# Side-chain replacements in a nanobody against a PadR family regulator

A protein surface that mixes charged groups, nonpolar patches and exposed backbone poses a chemical problem: a binder must shield the nonpolar parts from water without burying polar groups unpaired. Here that surface belongs to a PadR family transcriptional regulator from a Gemmatimonadota bacterium, and the binder is a nanobody. All structures and changes in binding are computed, not measured.

Target sequence, possibly a single domain: MGKYLLGEFEHLVLLTIIRLGDSAYGVSITNDLTAQTGKEVAQAATYLTLRRLEEKGWITGSAGEATAKRGGRVKRYYRITHAGLARVKESRDTLLSMWSGIGEQLS

Starting nanobody: EVQLVESGGGLVQPGGSLRLSCAASGSISSFNYMAWYRQAPGKGRELVAGITSSGSTNYADSVKGRFTISRDNAKNTLYLQMNSLRPEDTAVYYCAFEGASRSSYVSARYWGQGTLVTVSS

In silico complex, binder last:
């Protein structure tokens, strides 16, 4: 009824957080998404998605220490929660199941 | 480092209500996500309800409209109000808190010991 797969962009953002490890914050996530997909990714789209994922409890954000240089701005670093990880794995498994047996059809 | 203790479980008739509590040994304001899970005999542990530090909530479809998660930061306590209980709600209920971790990508998660809820006529 209300159970749907992750949205495509939500899925990509979660994977990027996993890929970046302790370096996952808004700008780095956007840059990695652009690099990995080959498509331009708006910073605003990333921030909106991060907010939604955090509201769902699938990621957590925490303030990093401010650096003393260049204004000392505090970055918000993200980690996936165990709830978020379960959602990513469920979506991956569904997609892999649907890919099963159709690879030759696409070649 | 944080200890979580659930209470409020028990035997209740179908249609009844229970309120579960999860008392934390330290400040819950340092956690970004707090949740109730349940595990019925022979099944895996499933998410029931969660609440973020900003107060946003989420629920399993099976409990929407019947269960309400809430917290009291001053008392360092997470709650689950369970109304209109059904036999399929019978399970051990666990609270779980997630927050900052030393892991490179996943939050730390801490569990309570669980409290048994039995819904039976």
């Amino acid at each position: 009824m209300g159970k749907y797969l992750l949205g495509e962009f939500e899925h990509l953002v979660l994977l990027t957080i996993i890929r970046l490890g302790d370096s996952a914050y808004g700008v780095s996530i956007t840059n990695d998404l652009t690099a990995q997909t080959g498509k331009e990714v708006a910073q605003a789209a990333t921030y909106l998605t991060l907010r939604r994922l955090e509201e769902k409890g699938w990621i957590t954000g925490s303030a990093g220490e401010a650096t003393a240089k260049r204004g000392g701005r505090v970055k918000r670093y993200y980690r996936i929660t165990h709830a978020g990880l379960a959602r990513v794995k469920e979506s991956r498994d569904t997609l892999l199941s649907m890919w099963s047996g159709i690879g030759e059809q696409l070649s | 480092e944080v200890q979580l203790v659930e209470s409020g479980g028990g035997l209740v008739q179908p249609g009844g209500s229970l309120r579960l509590s999860c008392a934390a040994s330290g400040s819950i304001s340092s956690f970004n996500y707090m949740a109730w899970y349940r595990q019925a005999p022979g099944k895996g542990r499933e998410l029931v309800a969660g609440i973020t530090s900003s107060g946003s909530t989420n629920y399993a479809d099976s409990v929407k409209g019947r269960f309400t998660i809430s917290r009291d930061n001053a008392k360092n306590t997470l709650y689950l109000q369970m109304n209109s209980l059904r036999p399929e709600d019978t399970a051990v209920y666990y609270c779980a808190f997630e927050g900052a971790s030393r892991s490179s990508y996943v939050s730390a998660r801490y569990w309570g010991q669980g409290t048994l809820v039995t819904v039976s006529s």

Numbering is sequential along each chain rather than by an antibody scheme, and target residues are always labelled as such. Each candidate is made from, and compared with, the best design so far. The starting nanobody has no reliably modelled position on the target.

## Y33->H and Y105->D

The first candidate combines Y33->H in CDR1 with Y105->D in CDR3, and predicted binding is reduced. Both replacements exchange a large aromatic side chain for a smaller, more polar one. Neither design docks reliably, so contacts cannot explain the difference. The starting design is retained.

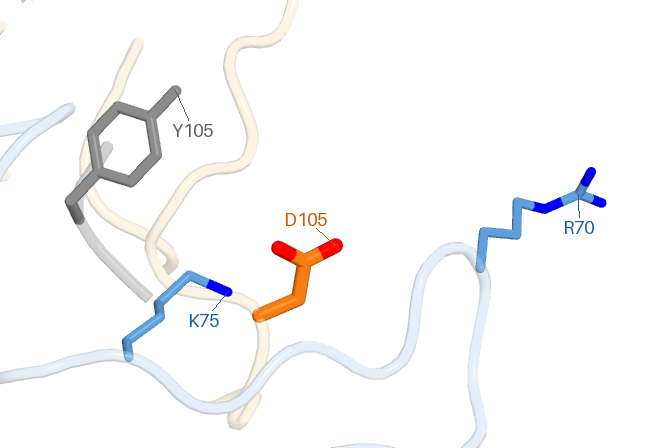
Y105->D near target R70 and K75, with the old binder laid onto the new pose; old side chains are gray, new ones orange and target residues blue. Only one of the repeated predictions is pictured each time, with dashes for its possible hydrogen bonds; the text counts only contacts that most of the models share.

## S103->R and S107->T

Together, S103->R and S107->T in CDR3 are predicted to be helpful, and both are carried forward. A defined pose now emerges. The R103 backbone hydrogen-bonds to target R79. T107 rests against target T81, and its backbone bonds to target H82 and the backbone of target I80. Branched threonine may favor an extended conformation suited to this strand edge, but the two contributions are not separated.

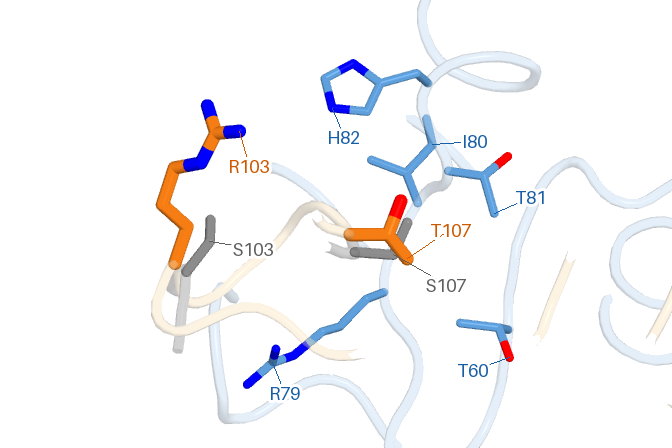
S107->T and S103->R with target T60, R79, I80, T81 and H82.

## N32->L

Predicted binding is reduced by N32->L in CDR1. N32 touches and hydrogen-bonds to T60 on a target strand, whereas the leucine variant has no dependable pose. Leucine is similar in size but has no polar side-chain group, which suggests that the hydrogen bond matters. N32 stays.

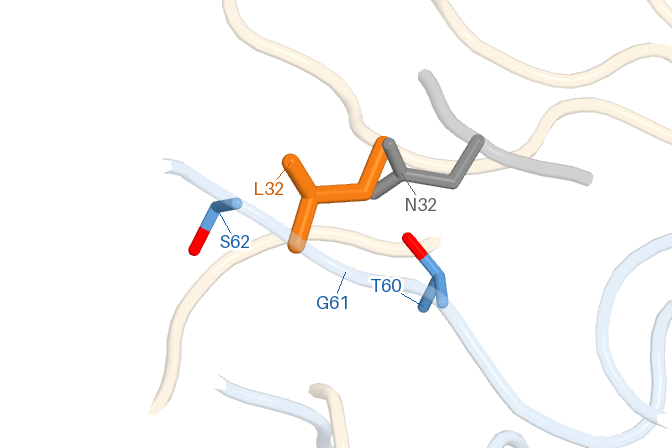
N32->L beside target T60, G61 and S62.

## S56->M and R103->G

The pairing of S56->M in CDR2 with R103->G in CDR3 is predicted to be harmful. Previously S56 touches target E55 and the R103 backbone bonds to target R79; afterwards the placement is uncertain. Glycine could still form that bond but may loosen the loop. Either replacement could be responsible, and neither is kept.

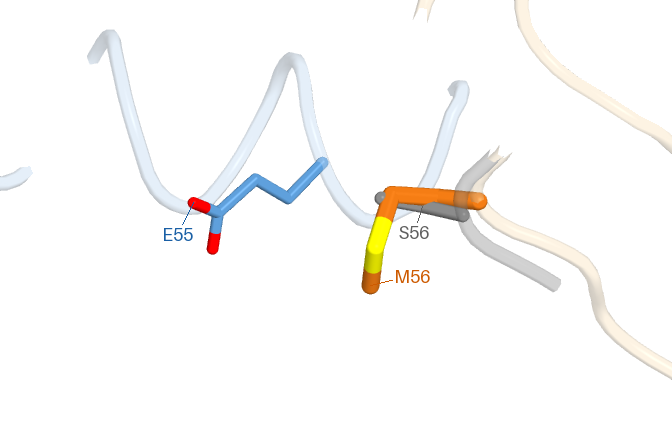
S56->M next to target E55.

## T107->V

With T107->V, predicted binding is sharply reduced, and the pose is no longer well defined. Valine has nearly the shape of threonine and could keep the backbone bonds to target I80 and H82, so those contacts do not explain the loss. The difference is a methyl in place of a hydroxyl, implying that a polar group is needed here. T107 is retained.

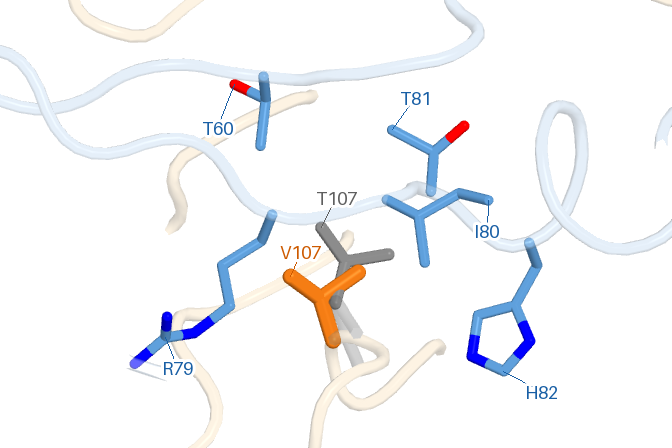
T107->V among target T60, R79, I80, T81 and H82.

## Y33->R

The CDR1 replacement Y33->R is predicted to be very harmful. The tyrosine lies against target G57 and A83, small residues that leave room for a flat ring. The arginine variant finds no reliable placement, perhaps because a flexible, charged chain covers this patch poorly. It is discarded.

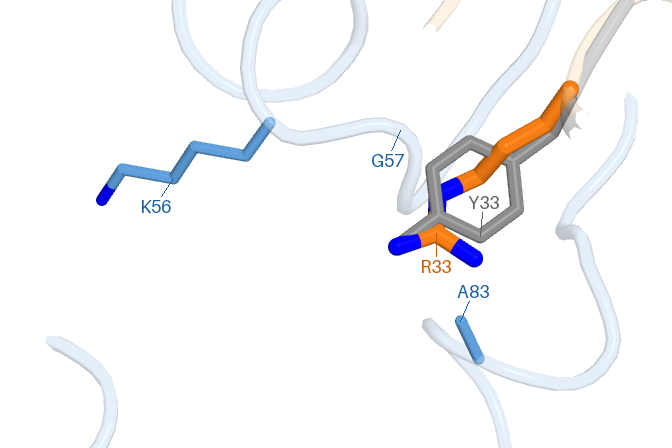
Y33->R near target K56, G57 and A83, with the variant laid onto the earlier pose.

## S101->W

S101->W in CDR3 greatly reduces predicted binding. S101 bonds to target R79 through its backbone, and with tryptophan the complex becomes ill defined. The double ring may be hard to accommodate in this version of the loop, although the contacts reveal no specific cause. The candidate is dropped.

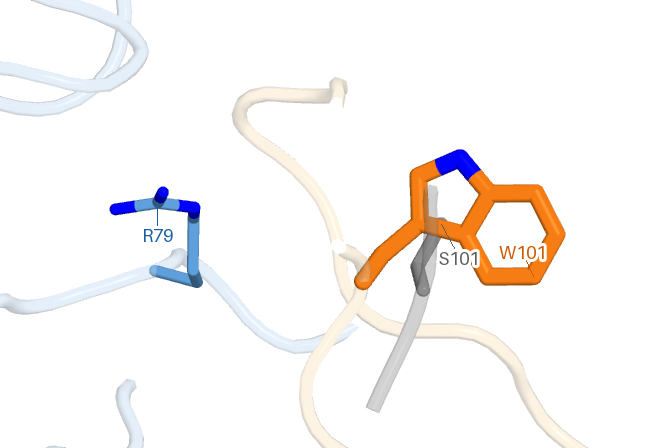
S101->W beside target R79.

## Y105->E, T107->D and R109->K

Combining Y105->E, T107->D and R109->K in CDR3 is predicted to be strongly harmful. Beforehand, Y105 covers target I18 and I80, both Y105 and T107 pair with the target I80 backbone, and R109 touches target H82. No trustworthy pose remains. Carboxylates are probably costly to bury against this partly nonpolar surface, though no single replacement can be blamed. None is kept.

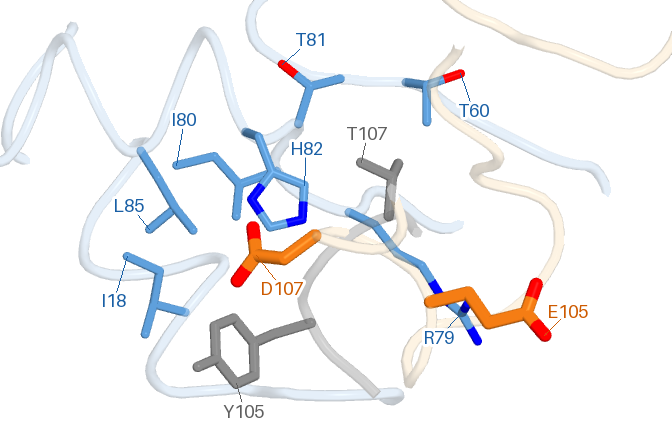
T107->D and Y105->E, laid onto the earlier pose, with target I18, R79, I80, T81, H82 and L85.

## S101->E, S104->L and V106->G

Predicted binding is much reduced when CDR3 carries S101->E, S104->L and V106->G. Both serines make backbone bonds to target R79, S104 also touches target G21, and V106 nestles against target I80, H82 and L85. The variant cannot be placed with confidence. Glycine removes a nonpolar side chain, one plausible cause among several, and the best design so far stands.

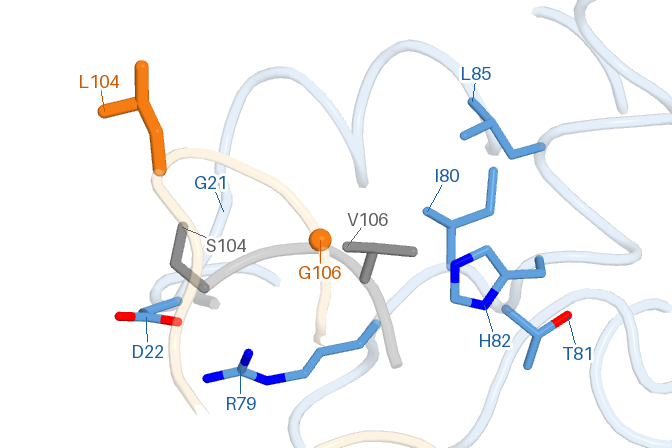
V106->G and S104->L with target G21, D22, R79, I80, H82 and L85.

## S56->F and Y105->W

S56->F in CDR2 and Y105->W in CDR3 jointly improve predicted binding, and both are adopted. F56 touches target E55, as serine does. W105 keeps the tyrosine's contacts with target I18 and I80, including the backbone pairing, and extends to target G21 and L85. The S101 bond to target R79 is lost. Broader nonpolar coverage by the indole is a likely benefit, but F56 may also contribute.

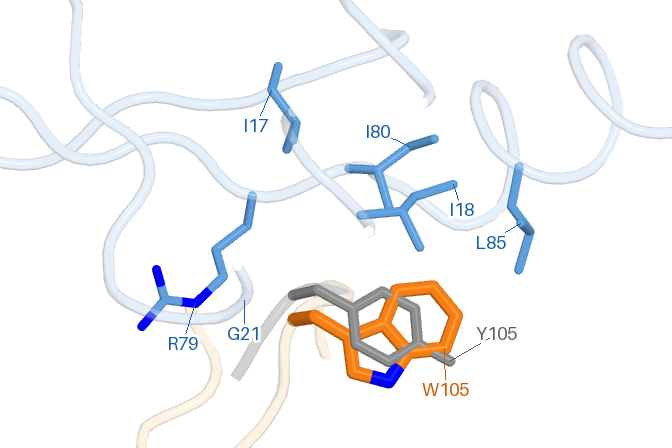
Y105->W with target I17, I18, G21, R79, I80 and L85.

## R109->Q

The single CDR3 replacement R109->Q is predicted to be helpful and is carried forward. Both side chains lie against target H82. Elsewhere, backbone bonds to target R79 form from S101 and R103, while that from S104 disappears. A shorter, neutral side chain may suit the histidine better or let the loop settle differently.

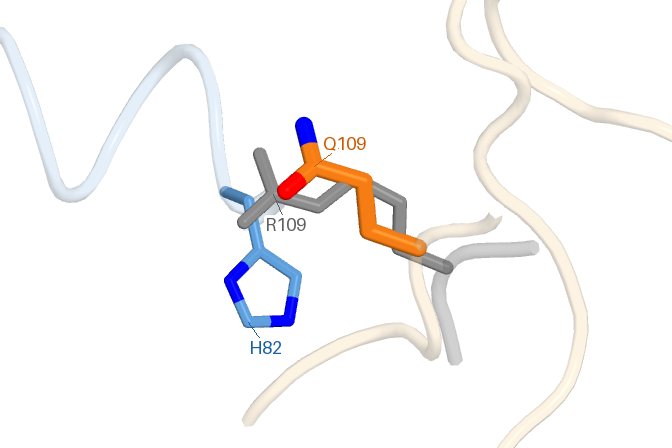
R109->Q beside target H82.

## S101->F

Predicted binding is essentially unchanged by S101->F. The serine's backbone bond to target R79 gives way to a glancing contact. A100 now touches target R79, R102 takes over the backbone bond from R103, and R103 forms a salt bridge with target D22. S104 leaves target D22, and W105 loses its backbone pairing with target I80. These shifts appear to cancel, showing that a ring can be tolerated here. The best design so far keeps S101.

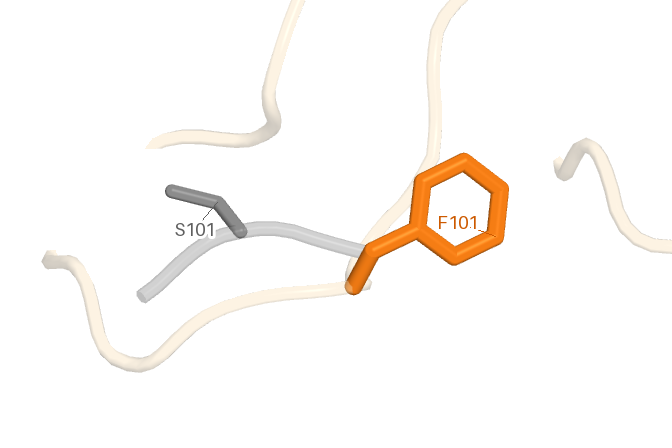
S101->F with the old binder laid onto the new pose and no target residue close enough to draw.

## S101->E

For S101->E, predicted binding is greatly reduced. Glutamate makes no lasting target contact, despite the positive charge of target R79. S101 and R103 lose their backbone bonds to that arginine, while S104 gains one and leaves target D22. Phenylalanine also gives up the bond at 101 without penalty, so the negative charge may instead disturb the loop. The replacement is rejected.

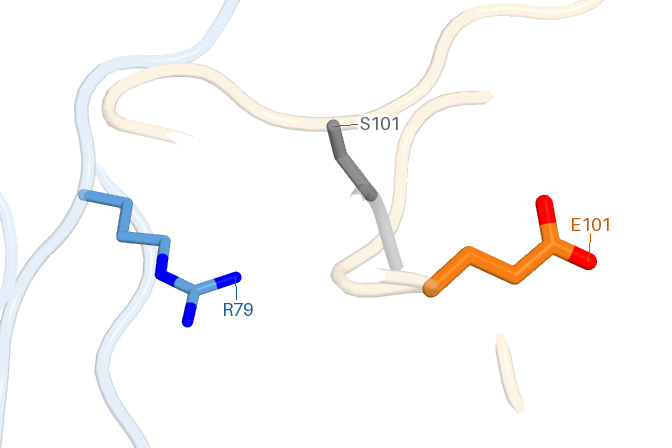
S101->E near target R79.

## W105->Y, T107->Y and Q109->S

The CDR3 set W105->Y, T107->Y and Q109->S is predicted to be very harmful. The original side chains touch target I18, I80 and L85 (W105), target R79 and T81 (T107), and target H82 (Q109); the variant lacks a settled pose. Tyrosine at 105 is compatible with earlier poses, so crowding at 107 is a reasonable but untested explanation. All three are discarded.

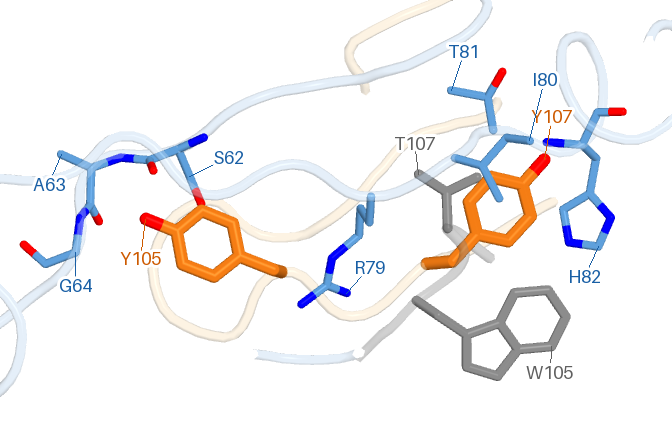
T107->Y and W105->Y, laid onto the earlier pose, with target S62, R79, I80, T81 and H82.

## A100->M, S101->F and A108->T

Predicted binding is improved by A100->M, S101->F and A108->T in CDR3, and all three are kept. Where alanine has no persistent contact, M100 reaches across target T60, G61, S62 and R79. F101 gives up the serine's bond to target R79, and T108 loses a marginal contact with target H82; neither engages the target steadily.

The loop shifts much as with S101->F alone: R103 pairs with target D22, and W105 loses its backbone bond. R102 and S104 now bond to target R79 in place of R103. Because S101->F alone is predicted to be harmless, methionine's added coverage is the likeliest source of the gain, though it is not isolated.

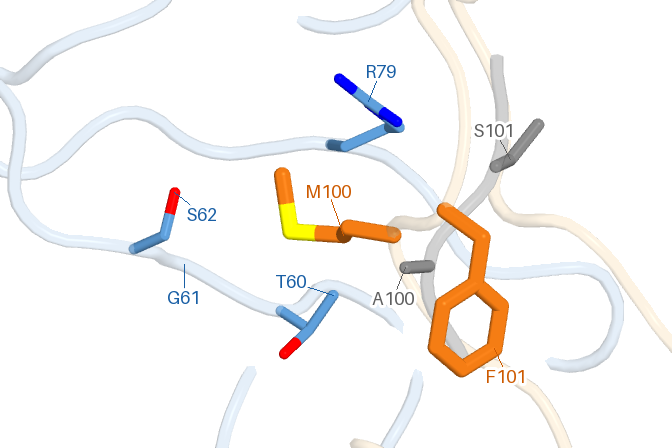
A100->M and S101->F with target T60, G61, S62 and R79.

## N32->E, W105->R and T107->S

N32->E in CDR1, together with W105->R and T107->S in CDR3, severely reduces predicted binding. In the best design so far, N32 bonds to target T60, W105 covers target I18, I80 and L85, and the T107 hydroxyl bonds to the backbone of target H82. The variant's position is unresolved. Serine keeps a hydroxyl but loses the branch, and arginine brings charge to a nonpolar patch; the individual costs are unknown. The candidate is dropped.

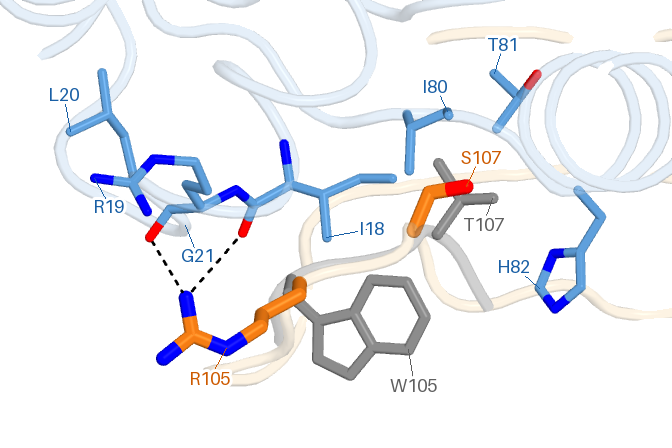
W105->R and T107->S with target I18, G21, I80, T81 and H82.

## Y33->L and T107->V

Y33->L in CDR1 combined with T107->V in CDR3 is predicted to be strongly harmful, and no reliable pose survives. Leucine removes the ring that covers target G57 and A83, and valine cannot make the hydroxyl bond to target H82. The earlier result for T107->V alone could account for this outcome, leaving the effect of leucine uncertain. Neither is kept.

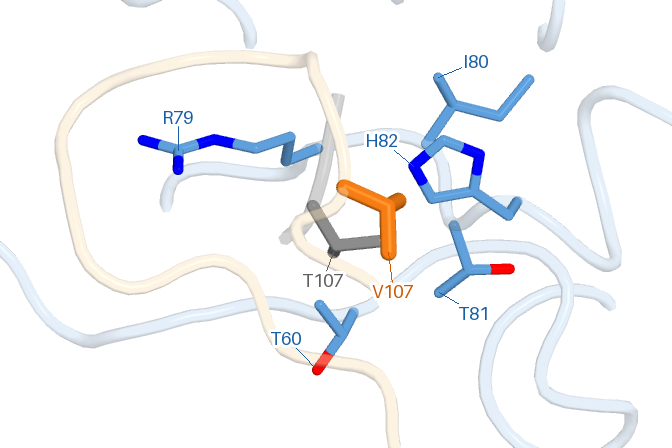
T107->V, laid onto the earlier pose, with target T60, R79, I80, T81 and H82.

## The resulting design

The best design overall carries S56->F, A100->M, S101->F, S103->R, Y105->W, S107->T, A108->T and R109->Q. Its predicted binding is greatly improved over the start, although the modelled interface is only moderately certain.

Final nanobody: EVQLVESGGGLVQPGGSLRLSCAASGSISSFNYMAWYRQAPGKGRELVAGITSSGFTNYADSVKGRFTISRDNAKNTLYLQMNSLRPEDTAVYYCAFEGMFRRSWVTTQYWGQGTLVTVSS

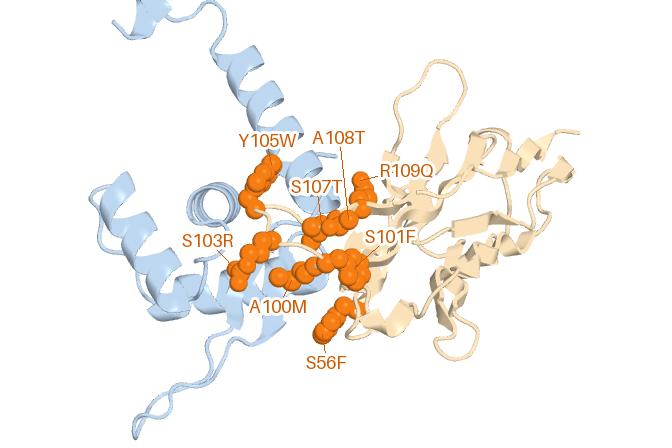
The final complex, with the target pale blue, the binder pale orange and side chains that differ from the start as orange spheres.

## What this target wants from a binder

The predictions favor a CDR3 that runs along target residues 79 to 82. Threonine at 107 combines a compact, branched shape with a hydroxyl for the target H82 backbone. Tryptophan at 105 and valine at 106 cover the nonpolar patch around target I80, neutral glutamine at 109 meets target H82, and methionine at 100 spans the neighboring strand. R103 offers a positive charge to target D22, while the R102 and S104 backbones bond to target R79.

Outside CDR3, the predictions favor a hydrogen-bonding asparagine at 32 and a tyrosine ring at 33, with F56 resting on target E55. E98 in CDR3 bonds to the backbone of target H82 and A83, and N58 in CDR2 to that of target K56, but neither position is varied.

The clearest replacements to avoid are valine at 107, arginine at 33, leucine at 32, and glutamate or tryptophan at 101. Charge at 105, glycine at 106, and acidic or bulky residues at 107 also look unfavorable, although that evidence comes only from combined replacements.